# Nanobody designs against the Miro domain of Mitochondrial Rho GTPase 1 from Neurospora crassa

Target sequence: STAVRICVCGDEGTGKSSLIASLVKGVFVANKIQAVLPQVTIPPTTGTPENVTTTIVDTSARPQDRTTLRKEIRKSNVILLVYSDHYSYERVALFWMPYFRSLGVNVPVVLCANKSDLVSDGNAAQVAEEEMLPVMAEFREIDSCIRTSAKEQKNVIEVFYLCQKAVTH

Starting nanobody (both chains numbered sequentially): EVQLVESGGGLVQPGGSLRLSCAASGGTISNSTIGWFRQAPGKEREFVAAINVRIGAIAYADSVKGRFTISADNSKNTAYLQMNSLKPEDTAVYYCAKISSSGSMDWGQGTLVTVSS

All structures and binding effects described here were predicted computationally, and none was measured experimentally.

## CDR2 and CDR3 side chains

The first design mutated the nanobody's arginine 54 to alanine in CDR2 and serine 104 to arginine in CDR3. Arg54 had grazed target Ile157, while Ser104 had made no persistent contact. With both mutations, predicted binding appeared enhanced, and this became the parent sequence. Neither new residue engaged the target steadily, so the contacts did not explain the gain, and this design alone could not separate the two effects.

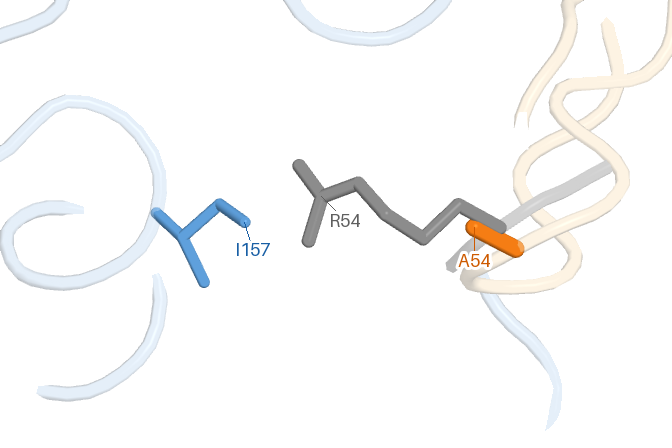
Arginine 54 to alanine near target Ile157, with the old side chain gray, the new one orange and target residues blue. Only one of the repeated predictions is pictured each time, with dashes for its possible hydrogen bonds; some don't hold up in repeat predictions, and the text doesn't count them.

Isoleucine 55, a CDR2 residue in light contact with target Leu23, Ile42 and Ile157, was changed to lysine. Modelled binding dropped sharply, and the parent was kept. No reliable complex was predicted, possibly because a charged side chain was poorly suited to these three hydrophobic neighbors.

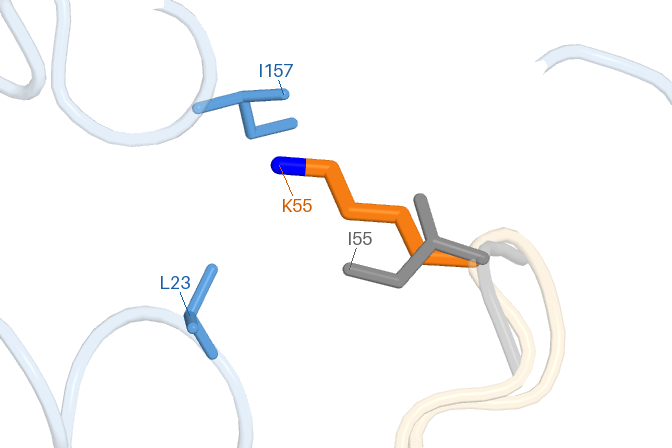
Isoleucine 55 to lysine, overlaid on the parent's pose beside target Leu23 and Ile157.

Alanine 59 in CDR2, which brushed target Val24, Val27, Gln39 and Val40, was mutated to glycine. Binding was expected to fall steeply, and the mutation was discarded. The nanobody could not be placed with confidence. Removing the methyl group may have both emptied a small, mostly nonpolar space and loosened the backbone.

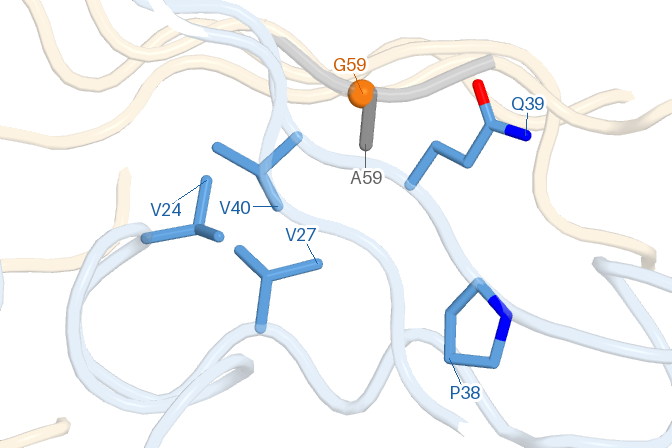
Alanine 59 to glycine, with target Val24, Val27, Pro38, Gln39 and Val40.

Another design combined alanine 50 to threonine in CDR2 with serine 100 to glycine in CDR3. The original residues had lightly touched target Val24 and Lys25, respectively. The pair's predicted affinity trailed far behind that of the parent, which was retained. Thr50 packed against Val24 and Gly100 stayed marginally in contact with Lys25, but framework Phe47 lost its packing on target Gly26. Crowding at position 50 or added flexibility at position 100 could each have been responsible.

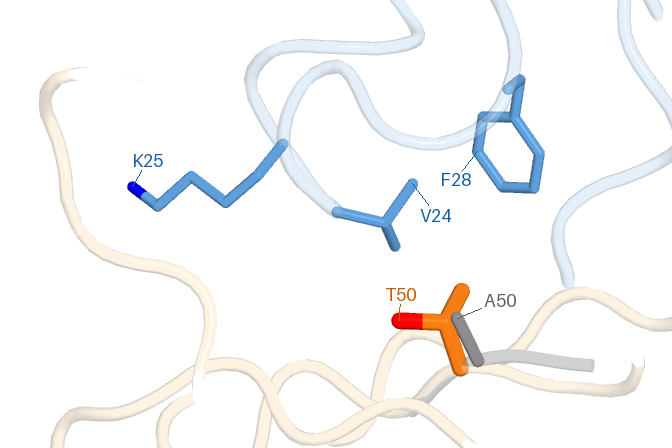
Alanine 50 to threonine, with target Val24, Lys25 and Phe28.

## The strands flanking the CDR2 turn

Isoleucine 58, whose backbone was hydrogen-bonded to that of target Thr41, was mutated to threonine. In the presence of this mutation, modelled binding appeared stronger, and the design became the parent sequence. The backbone bond persisted, although the nanobody lost the packing of Phe47 on target Gly26 and a backbone hydrogen bond from Ser101 to target Lys25. No new contact accounted for the gain. Threonine is beta-branched like isoleucine but more polar, and may have preserved the strand geometry while better tolerating solvent.

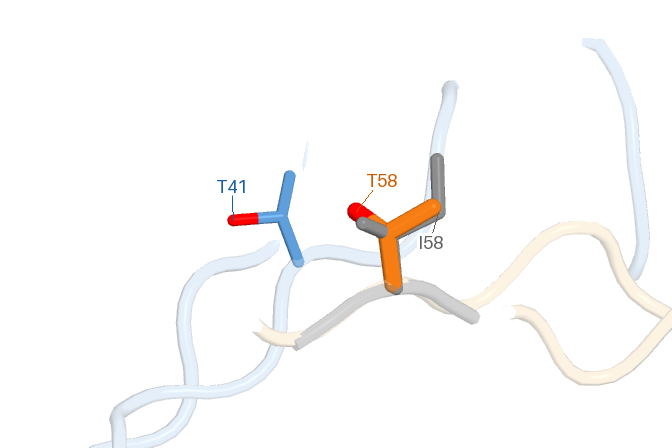
Isoleucine 58 to threonine beside target Thr41.

Isoleucine 51 had made only glancing contact with target Val24 and was replaced with glycine. Binding dropped greatly, per the model, and the parent stood. No dependable pose emerged. This position usually faces the nanobody core, so its side chain probably mattered more as a support for CDR2 than as a contact.

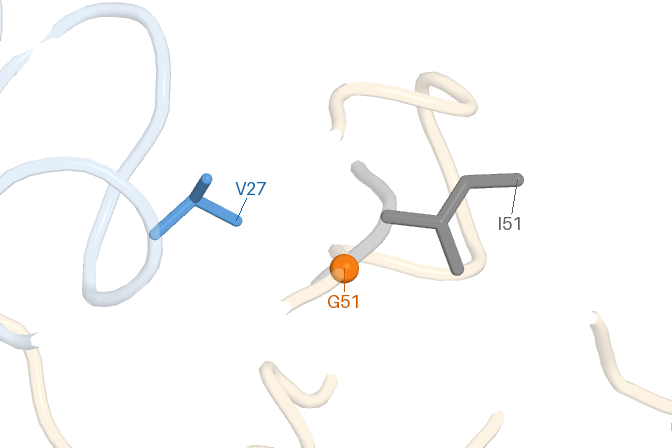
Isoleucine 51 to glycine, with target Val27.

## CDR3 beside target Lys25

Isoleucine 99, which packed against target Lys25, was shortened to valine. The model expected binding to rise, and the mutation was carried into the parent sequence. Val99 packed against both Lys25 and Val27. Nanobody Thr33 gained a hydrogen bond to the backbone of target Val24, and Thr33 and Phe37 took up packing on target Val27 as Phe47 released it. The smaller side chain plausibly let this stretch of the target settle closer to the nanobody.

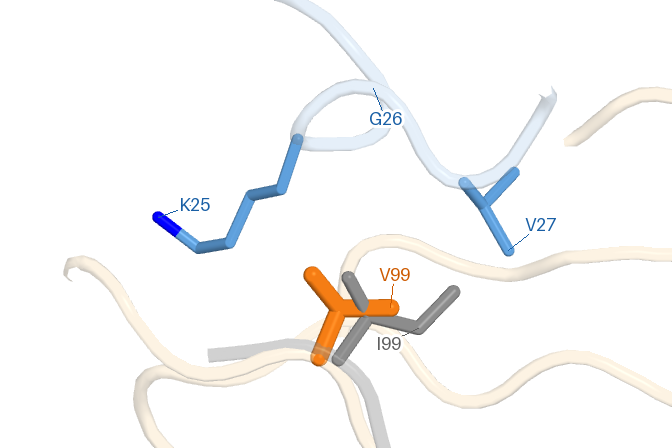
Isoleucine 99 to valine, with target Lys25, Gly26 and Val27.

Valine 99, with its contacts to target Lys25 and Val27, was then mutated to tyrosine. The resulting computed affinity fell far short of the parent's, so valine remained. Tyr99 kept both contacts and added a hydrogen bond to the Lys25 backbone, but nanobody Met105 and Trp107 no longer packed on target Ala30. The ring may have wedged the surfaces apart, consistent with valine, the smallest of the three residues examined here, faring best.

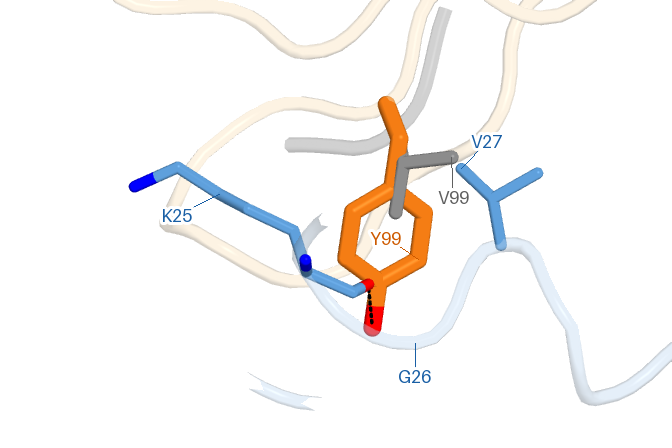
Valine 99 to tyrosine, with target Lys25, Gly26 and Val27.

## The CDR2 turn

Alanine 57 lay in light contact with target Leu23, Val24 and the segment from Val40 to Pro43. When it was mutated to serine, predicted binding appeared greatly diminished, and the parent was unchanged. The model found no convincing pose. A hydroxyl in this enclosed, largely hydrophobic site may have shed water without finding a hydrogen-bonding partner.

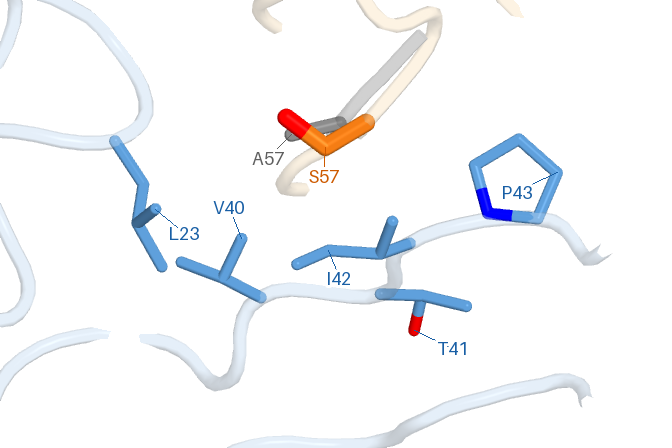
Alanine 57 to serine, overlaid on the parent's pose among target Leu23, Val40, Thr41, Ile42 and Pro43.

The next design changed isoleucine 55 to valine. In the current parent, Ile55 formed a backbone hydrogen bond to target Thr46. Modelled binding dropped, and isoleucine was kept. Val55 lacked that bond and only skimmed target Ile42, Pro43, Thr45 and Ile157. Together with the lysine result, this suggested that the site needed both hydrophobicity and enough reach to seat the turn.

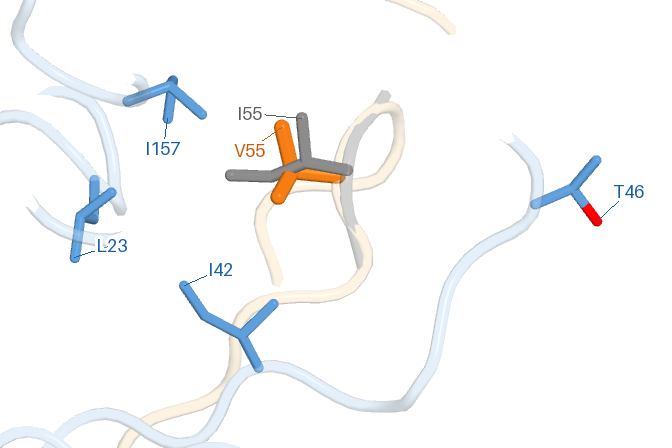
Isoleucine 55 to valine, with target Leu23, Ile42, Thr46 and Ile157.

Alanine 57, still loosely enclosed by target Leu23, Val24 and Val40 to Pro43, was also mutated to proline. Binding was expected to fall substantially, and the design was set aside. As with serine, no trustworthy complex was obtained. Proline is nonpolar, but its ring restricts the backbone and removes the amide hydrogen, which may have disturbed the adjoining strand pairing with target Thr41.

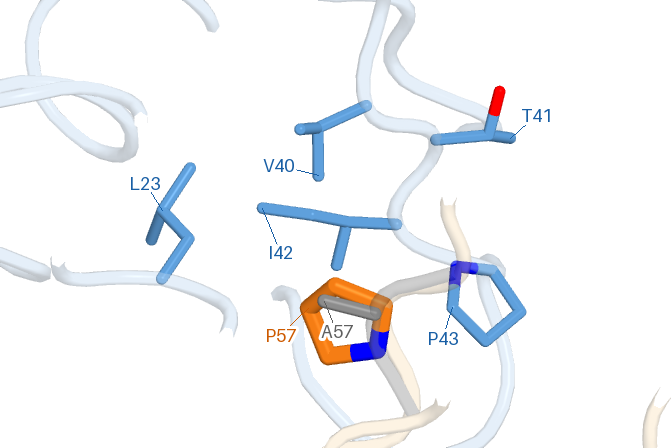
Alanine 57 to proline, overlaid on the parent's pose among target Leu23, Val40, Thr41, Ile42 and Pro43.

Isoleucine 55 to phenylalanine was paired with glycine 56 to tyrosine. Ile55 had supplied the backbone bond to target Thr46, and Gly56 had grazed target Thr41 and Pro43. Predicted affinity was far below that of the parent, which stayed in place. Phe55 kept the bond and packed on target Leu23 and Ile157, Tyr56 packed on Pro43 and Thr46, and nanobody Ala59 gained packing on target Val40. These added contacts did not explain the loss. The rings might have strained the turn, but neither could be blamed individually.

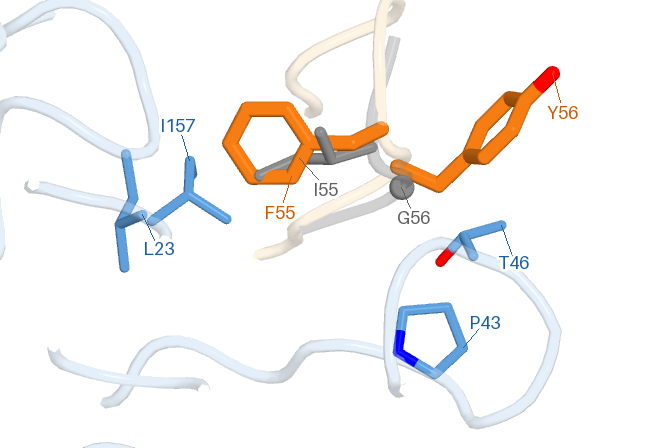
Isoleucine 55 to phenylalanine and glycine 56 to tyrosine, with target Leu23, Pro43, Thr46 and Ile157.

Glycine 56, at the edge of target Thr41 and Pro43, was mutated on its own to glutamine. Computed binding appeared essentially unaffected, and the parent was retained. Gln56 packed against Pro43, suggesting that the position had room for a flexible, neutral side chain but gained little from it.

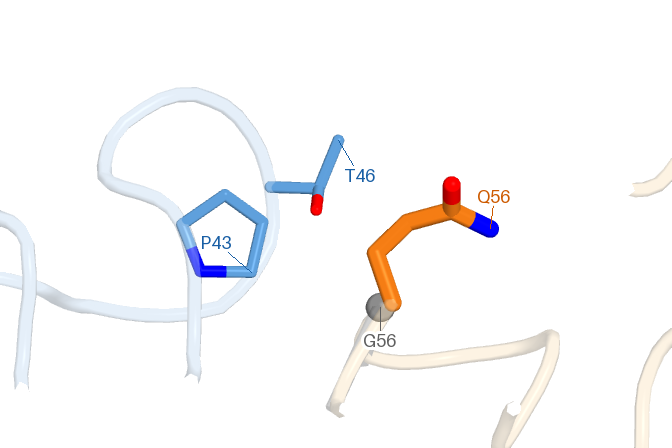
Glycine 56 to glutamine, with target Pro43 and Thr46.

Alanine 54, which had no lasting target contact, was reverted to arginine. Binding held roughly steady, per the model, and alanine was kept. Arg54 likewise made no persistent contact. This hinted that the gain in the first design came from Arg104, although the parent sequence had changed in the meantime.

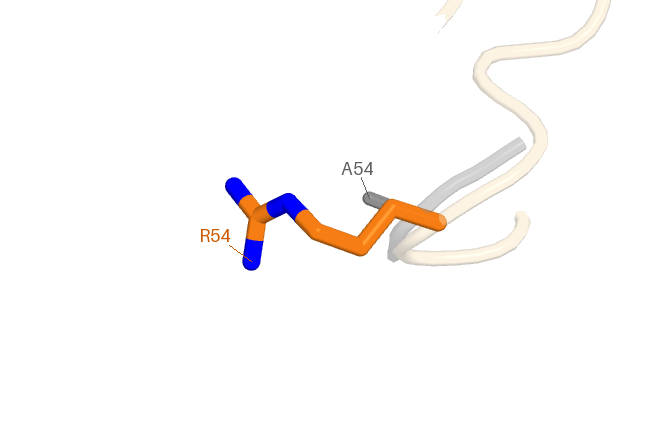
Alanine 54 to arginine, with no target residue close enough to be drawn.

Alanine 54 to glycine was combined with glycine 56 to glutamate. Ala54 had made no steady contact, whereas Gly56 had lightly touched target Thr41 and Pro43. The model expected binding to fall sharply, and neither mutation was adopted. The pose could not be confidently assigned. Since neutral glutamine had been tolerated at position 56, the negative charge was one possible cause, and a looser turn from Gly54 was another.

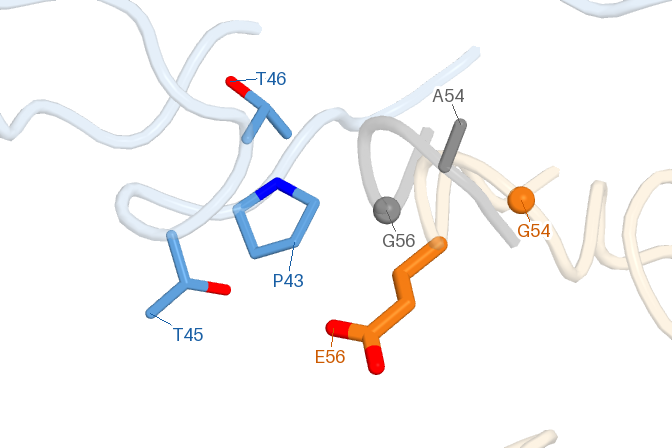
Alanine 54 to glycine and glycine 56 to glutamate, with target Pro43, Thr45 and Thr46.

## The assembled interface

The best design carried arginine 54 to alanine, isoleucine 58 to threonine, isoleucine 99 to valine and serine 104 to arginine. It was predicted to bind far better than the starting nanobody, with a confidently modelled interface.

Final sequence: EVQLVESGGGLVQPGGSLRLSCAASGGTISNSTIGWFRQAPGKEREFVAAINVAIGATAYADSVKGRFTISADNSKNTAYLQMNSLKPEDTAVYYCAKVSSSGRMDWGQGTLVTVSS

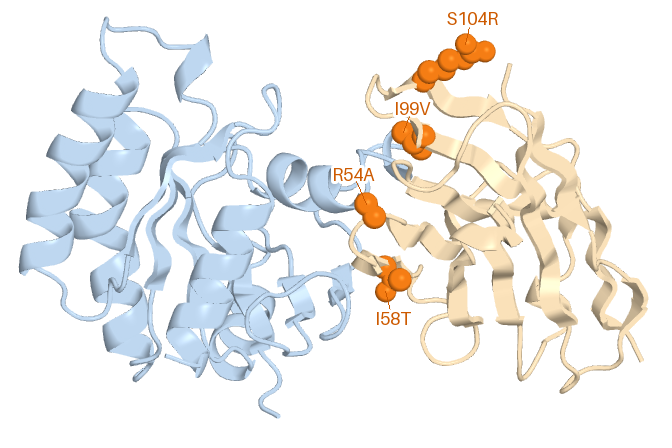
The final complex, with the target pale blue, the nanobody pale orange and side chains that differ from the start as orange spheres.

## What the target wants from a binder

The predictions favored close, mostly nonpolar packing along the target's largely helical stretch from Leu23 to Ala30. Nanobody Thr33, Phe37 and Val99 covered target Val27, Phe47 and Ala59 met Phe28, and Phe37, Met105 and Trp107 met Ala30. Hydrogen bonds involving backbone atoms secured this surface, linking nanobody Thr33, Phe47, Asn52, Ile55 and Thr58 to target Val24, Asn31, Leu23, Thr46 and Thr41, respectively.

Among the nanobody residues examined, the model preferred a compact hydrophobic valine at 99, threonine at the strand-pairing position 58, isoleucine at 51 and 55, and alanine at 57 and 59. Position 54 accepted alanine or arginine, and position 56 glycine or glutamine. The predictions disfavored charge or a shorter side chain at 55, serine or proline at 57, glycine at 51 or 59, tyrosine at 99, and paired aromatics at 55 and 56. Thr50 with Gly100 and Gly54 with Glu56 were also disfavored, though assessed only as pairs. Additional contacts at a mutated residue did not by themselves improve predicted binding.